Target, an SRPBCC domain-containing protein from Bacteroidota (possibly one domain of it): MLFEFLSTPSGLSEWFCDDVNIRNGIYTFIWDGQLQQARLLKTIDDHLVRFQWVDKTDGSYFEFRIQRDDLTNDISLIVTDFADTASERESSKLLWQSQVEKLMHIIGSIF

Starting binder, a nanobody (VHH) of 113 residues: DVQLVESGGGLVQPGGSLRLSCAASESIIRNNDMAWYRQGPGEQRELVAVITDLGTLYYADSVKGRFTISRDNAKNMVYLLMSNLRPEDTAVYYCNRLRGSPWGQGTQVTVSS

Here is the predicted structure of the unmutated complex.
Amino acid sequence: MLFEFLSTPSGLSEWFCDDVNIRNGIYTFIWDGQLQQARLLKTIDDHLVRFQWVDKTDGSYFEFRIQRDDLTNDISLIVTDFADTASERESSKLLWQSQVEKLMHIIGSIF
Amino acid sequence: DVQLVESGGGLVQPGGSLRLSCAASESIIRNNDMAWYRQGPGEQRELVAVITDLGTLYYADSVKGRFTISRDNAKNMVYLLMSNLRPEDTAVYYCNRLRGSPWGQGTQVTVSS
């Protein structure tokens, strides 16, 4: 169930974006009526989805990875992202913390 | 397009106070994590304060305890109340969505005796 929130239009639009459409591995995300496109780089069912913003040419990406602890059955979401400056890194970290908190709230209300 | 308008800056003595205002469309303010940034002369823009859409607050260490970010969704405004101002707080102050958008003109805050 968590993986669908990371990979599908209906799942991503619950927490990450206002709306999203997928065509040929290109995700067109919408925030506040503005479009931003990402290329799907890699997917491993129930484990990983990796994206690259189409306007980035420096090899940077963002990624969601699901990690399960075999001993406790705890599930963790690991977000990887890249930023060009220290100020952008701080803003990006806080944004991801806010977005992931929103996702966990939604998942907690369903399950 | 997202447009952000900052106001409320000015000249103030050390120890003084100012309230900055940020206006955008109602959907932008209500639906986004919002932040204040500042850029001093010859410096890079730095994050000052954040208010998330869930109401969680974050402050840079240099302003913690002196600055307060707030949001008024009914008025479509974000504010930065700055107290006990110091000369090092002199900068152009900008608001933005934490997610980012084109920067506005900013509002100049000058702390000088």

The site has two parts. One is a helical surface running from target S87 to H105, with L94 and L95 amid mostly polar residues. The other is a patch of strands and loops that includes target F16, D18, W31, D32, Q34 and Q36. At the start, the binder's framework and CDR2 lie along the helical surface, while CDR1 and CDR3 reach both parts.

Residues are numbered sequentially along each chain, not by an antibody scheme. None of these binders has been made or tested, so all structures and binding effects are predictions. Each step applies one mutation to the reference, meaning the best design so far.

## Step 1: L98→P

L98→P in CDR3 is a probable impairment, and a large one. Binder L98 rests against target S91, L94 and L95, whereas the proline variant cannot be placed reliably on the target. Proline has less reach than leucine, lacks a backbone NH and restricts the backbone's angles, so it may both remove a hydrophobic contact and distort the loop. The starting design remains the reference.

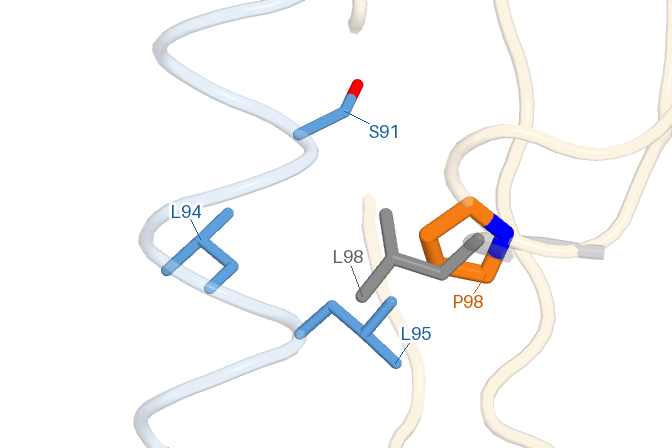
L98→P beside target S91, L94 and L95, with the old side chain in gray, the new one in orange and target residues in blue. Each close-up shows one of several predicted models, with close polar atoms joined by dashes; the description keeps to bonds found in a majority of the models.

## Step 2: V50→N

Against the reference, V50→N in CDR2 is predicted to be much weaker. Binder V50 only grazes target L94, yet asparagine leaves the model without a dependable binding arrangement. So slight a contact does not explain the loss. Perhaps a polar amide is costly to bury here, or valine supports the binder's own strand. V50 stays.

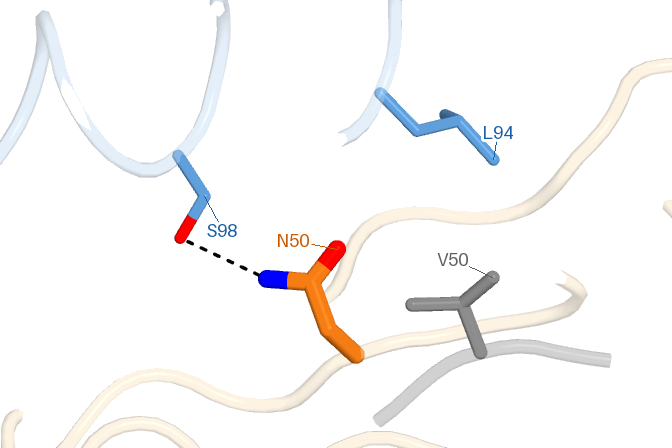
V50→N near target L94 and S98.

## Step 3: R99→G

The predicted effect of R99→G in CDR3 is strongly negative. Binder R99 lies against target W31 and L95, a reminder that arginine's long stem can serve as a hydrophobic surface. With glycine, no convincing complex emerges. Removing the side chain probably leaves that surface uncovered and loosens the loop, and the mutation is dropped.

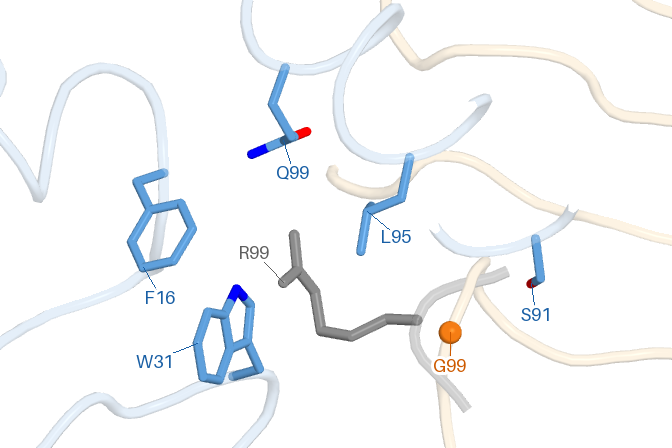
R99→G with target F16, W31, L95 and Q99 around it.

## Step 4: L98→I

Checked in silico, L98→I in CDR3 looks like a binder upgrade. The binder shifts on the target: where leucine met target S91, L94 and L95, isoleucine meets target Q99. Binder D33, Y37 and R45 lose their hydrogen bonds to target S98, S91 and S87, respectively. In exchange, framework residues Q44 and E46 form hydrogen bonds to target E88 and S87.

Isoleucine is as large and hydrophobic as leucine but branches closer to the backbone. That difference may favor a better seating of the whole binder, so the gain need not be local. This variant becomes the reference.

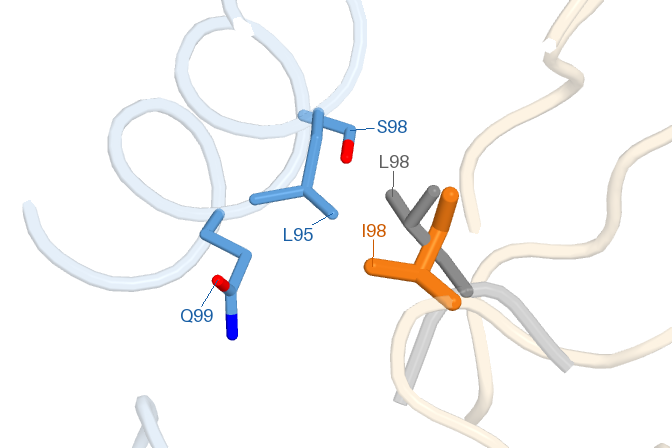
L98→I beside target L95, S98 and Q99, with the old binder laid onto the new pose.

## Step 5: S101→R

The modelled effect of S101→R in CDR3 is favorable. Binder S101 hydrogen-bonds to the backbone of target W31, touches Q34 and uses its own backbone to bond with D32. Arginine gives up the bond to W31 but keeps the one to D32, lies along target W31, D32 and Q34, and reaches a new hydrogen bond with Q36. Binder I98 also gains contact with target L95.

A long side chain with a polar tip seems to suit this patch, covering the nearer residues while bonding to a more distant one. R101 joins I98 in the reference.

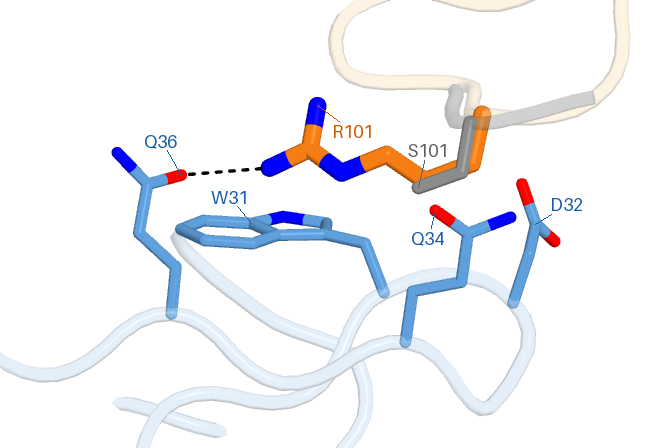
S101→R among target W31, D32, Q34 and Q36.

## Step 6: R99→W

With R99→W in CDR3, the binder is predicted to underperform the reference. In the current pose, binder R99 contacts target F16, W31, L95 and Q99, and hydrogen-bonds to Q99. Tryptophan keeps F16, W31 and L95, adds target W96 and bonds to the backbone of F16, but loses Q99.

Elsewhere, binder D33 picks up a bond to target Q99 and binder Y58 meets target S98, while binder T52 loses target S98 and E101. The rigid ring plausibly fits its aromatic neighbors at the expense of CDR2's position. R99 is retained.

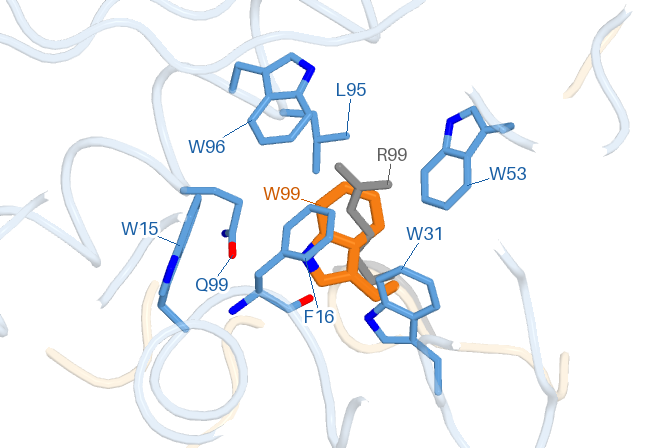
R99→W amid target F16, W31, L95, W96 and Q99.

## Step 7: D33→I

D33→I in CDR1 is a probable wash for binding. Binder D33, which in the current reference again hydrogen-bonds to target S98, gives way to a side chain that nestles against target S98, Q99 and K102. Binder Y58 gains contact with target S98, while binder A60 and R99 lose their close contacts with target E90 and Q99. Modest nonpolar contact apparently makes up for the hydrogen bond, and no more. The reference keeps D33.

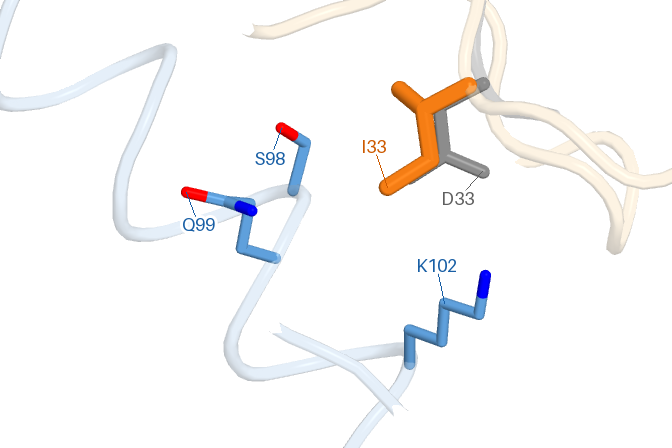
D33→I next to target S98, Q99 and K102.

## Step 8: D33→W

Relative to the reference, D33→W in CDR1 is computed to be far weaker. The hydrogen bond to target S98 disappears, and the binder adopts a different pose, with tryptophan against target L94, L95 and S98. Since isoleucine is tolerated, losing the aspartate is unlikely to be the problem. More probably, the large ring does not fit the existing arrangement. The reference is unchanged.

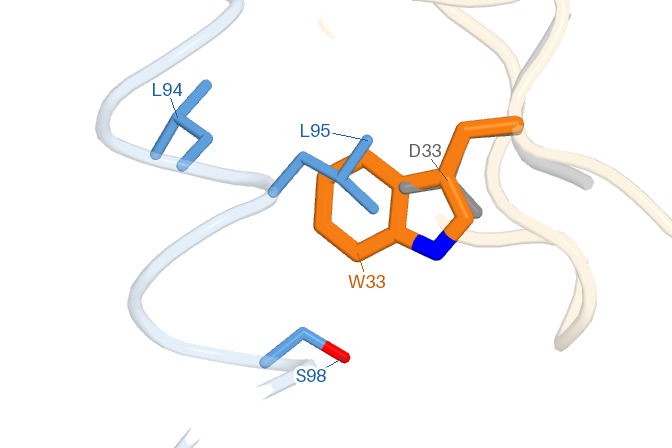
D33→W by target L94, L95 and S98, with the old binder laid onto the new pose.

## Step 9: R97→H

The expected effect of R97→H in CDR3 is sharply negative. Binder R97 forms salt bridges with target D18 and D32, and the histidine variant finds no well-defined position on the target. Histidine is shorter and mostly uncharged at neutral pH, so it likely supplies neither the reach nor the charge these aspartates call for. R97 stays.

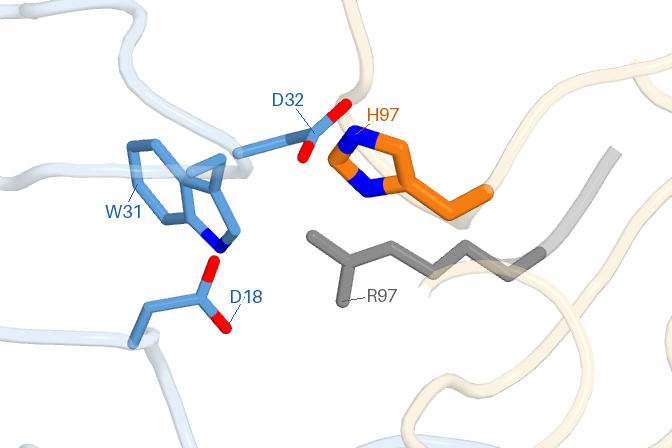
R97→H near target D18, W31 and D32.

## Step 10: Y58→F

In silico, Y58→F in CDR2 looks like a wash. Binder Y58 leans on target Q97 and hydrogen-bonds to target E101. Phenylalanine keeps the first contact but has no hydroxyl for the second, and binder T52 and L54 slip away from target S98 and E101, respectively. The tyrosine's bond seems to add little, perhaps because water can replace it. Y58 remains in the reference.

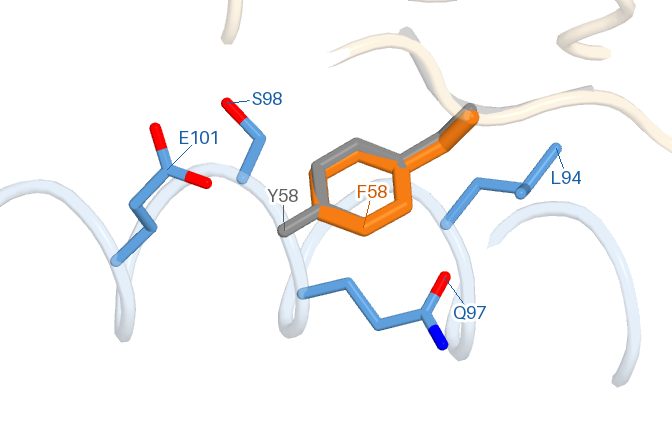
Y58→F alongside target L94, Q97, S98 and E101.

## Step 11: R99→I

The predicted effect of R99→I in CDR3 is highly detrimental. Arginine spans target F16, W31, L95 and Q99, whereas isoleucine yields no trustworthy model of the complex. Hydrophobicity alone is evidently not enough. Taken together, glycine, isoleucine and tryptophan suggest that this position needs reach, with the flexible, polar-tipped arginine fitting best. R99 is kept.

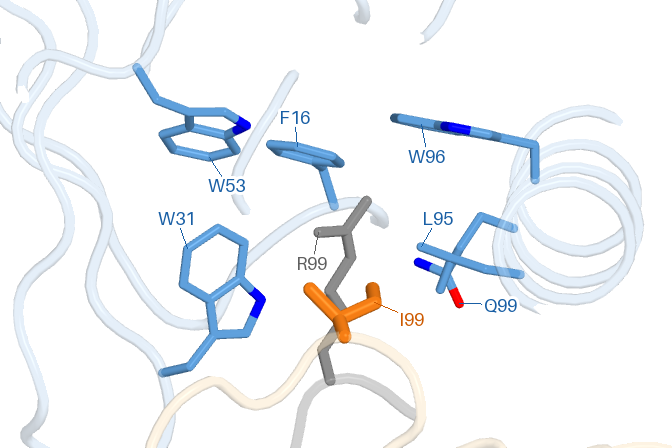
R99→I surrounded by target F16, W31, L95 and Q99.

## Step 12: P102→K

With P102→K in CDR3, the modelled binder appears to outbind the reference. Proline simply touches target D32, while lysine keeps that contact and adds a hydrogen bond through its backbone. Binder I98 gains contact with target S98 as binder T52 loses it.

Replacing proline frees a backbone NH, which probably explains the new bond. A positive charge may also be welcome near the aspartate, although no salt bridge appears. Binder K102 is carried forward with I98 and R101.

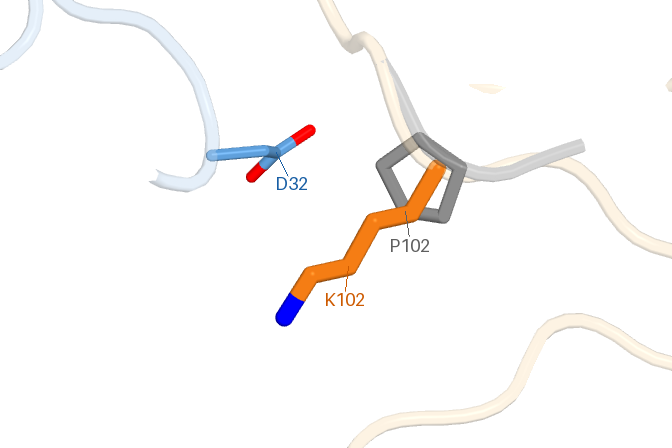
P102→K beside target D32.

## Step 13: Y58→N

Y58→N in CDR2 probably makes no difference to binding. Tyrosine's contact with target Q97 and its bond to E101 are replaced by only a faint brush with target L94 and Q97. Together with the phenylalanine result, this suggests that neither the hydroxyl nor the ring is essential. A residue can sit in an interface without contributing much to it. The reference stands.

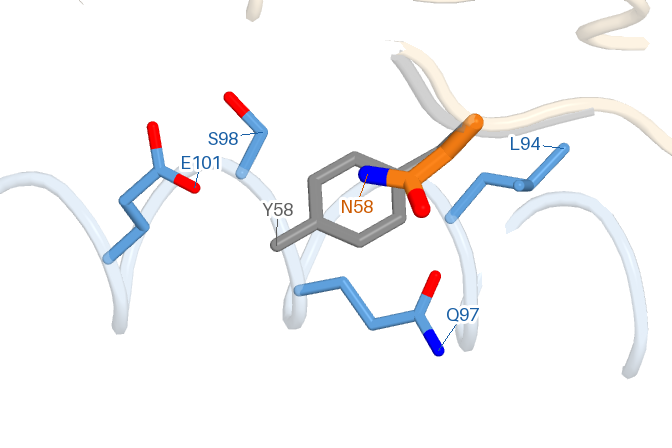
Y58→N near target L94, Q97, S98 and E101.

## Step 14: T52→L

Compared with the reference, T52→L in CDR2 is expected to bind far more weakly. Binder T52 sits against target E101 and hydrogen-bonds to it. With leucine, the binder docks differently and this residue ends up on target L95. Leucine is larger and cannot bond to the glutamate, and either change could unseat CDR2. T52 stays.

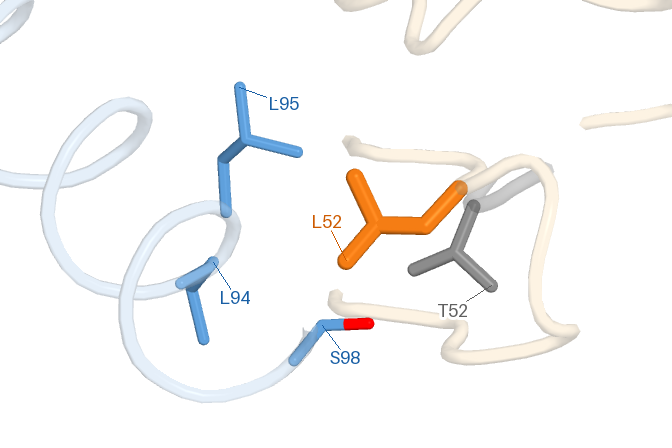
T52→L with target L94, L95 and S98, the old binder laid onto the new pose.

## Step 15: I98→P

The computed effect of I98→P in CDR3 is strongly negative. Binder I98 now fits against target L95, S98 and Q99, and proline again leaves the placement of the binder uncertain. The result echoes step 1 despite the shifted pose and the added mutations, which supports the idea that proline's short ring or constrained backbone is ill suited here. I98 is retained.

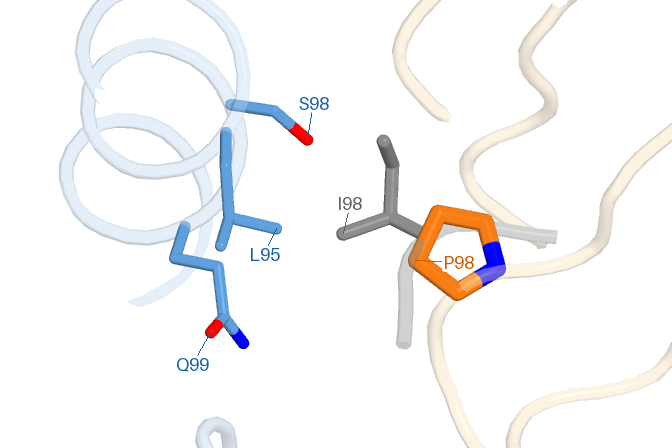
I98→P by target L95, S98 and Q99.

## Step 16: G100→K

Checked in silico, G100→K in CDR3 looks like a major downgrade. Binder G100 hardly reaches target D32, whereas lysine lies against it and forms a salt bridge with target D18. However, binder R97 loses its salt bridges to both aspartates. Binder D33 also loses its bond to target S98, which binder Y58 now touches.

The lysine seems to displace a better-placed arginine, and the loop may also need glycine's backbone freedom. A new salt bridge has to be weighed against what it disrupts. G100 stays.

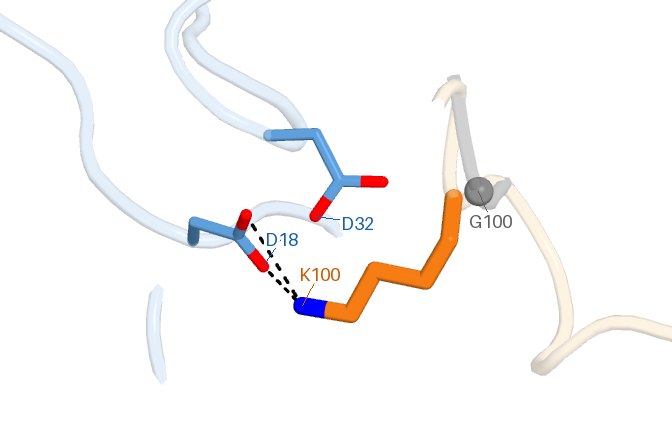
G100→K near target D18 and D32.

## Step 17: R99→W

On the reference that now carries K102, the predicted effect of R99→W in CDR3 is detrimental. This time tryptophan preserves arginine's contacts with target F16, W31, L95 and Q99, including the hydrogen bond to Q99, and adds W96. Binder V50 gains target L94 and S98, and binder D33 switches its bond from target S98 to Q99.

As in step 6, however, binder T52 loses target E101. The repetition suggests that the ring's local gains are paid for in CDR2. R99 remains.

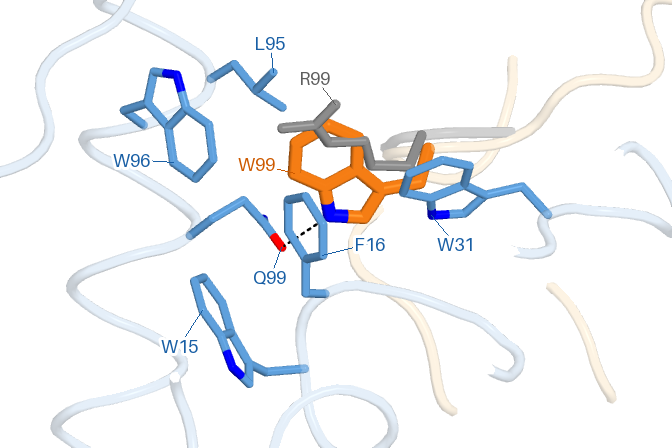
R99→W among target F16, W31, L95, W96 and Q99.

## Step 18: D33→Y

With D33→Y in CDR1, the binder is predicted to fall far short of the reference. In place of aspartate's hydrogen bond to target S98, tyrosine lies against target S98 and K102 and bonds to target E101. Binder T52 and L54 both lose contact with that glutamate. As with tryptophan, an aromatic ring seems too bulky here, in this case crowding out CDR2. D33 is kept.

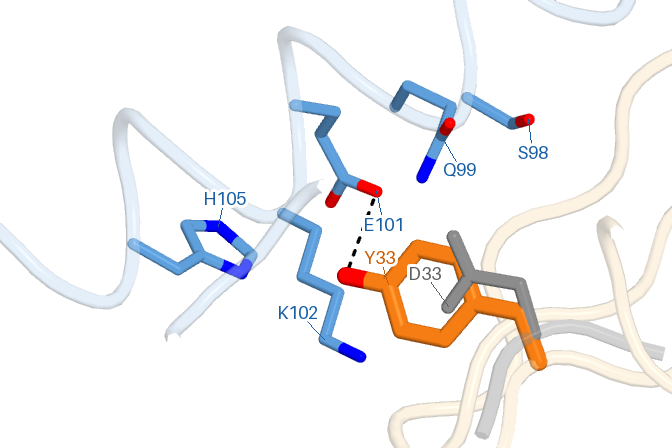
D33→Y beside target S98, E101 and K102.

## The resulting design

The best design overall comes from step 12 and carries L98→I, S101→R and P102→K, all in CDR3. It is predicted to bind far better than the starting nanobody, and its interface is modelled with confidence.

Final sequence: DVQLVESGGGLVQPGGSLRLSCAASESIIRNNDMAWYRQGPGEQRELVAVITDLGTLYYADSVKGRFTISRDNAKNMVYLLMSNLRPEDTAVYYCNRIRGRKWGQGTQVTVSS

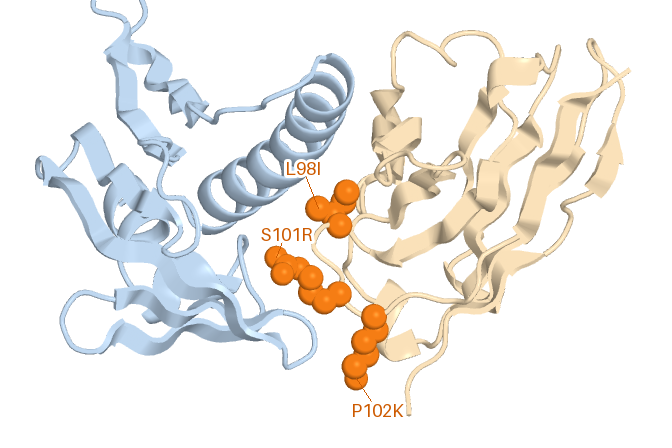
The whole final complex, with the target in pale blue, the binder in pale orange and the side chains that differ from the start as orange spheres.

## What this target wants

The predictions favor a CDR3 that bridges both parts of the site. Binder position 97 needs a long, positively charged side chain for target D18 and D32. Position 98 prefers isoleucine against target L95, S98 and Q99, and position 99 prefers arginine stretched across target F16, W31, L95 and Q99. Position 100 does better as glycine than as lysine. Arginine at 101 covers target W31, D32 and Q34 and reaches Q36, while lysine at 102 offers target D32 a backbone hydrogen bond.

On the helical surface, the models favor keeping valine at binder position 50 and the small, polar T52 against target E101. Position 33 accepts aspartate or isoleucine, and position 58 accepts tyrosine, phenylalanine or asparagine. Framework residues E46, L47, A60 and D61 contact the stretch from target S87 to L95, though none is tested by mutation.

The predictions argue against proline at binder position 98, histidine at 97, large aromatics at 33, and glycine, isoleucine or tryptophan at 99. They also disfavor new contacts that pull binder R97 from its aspartates or binder T52 from its glutamate.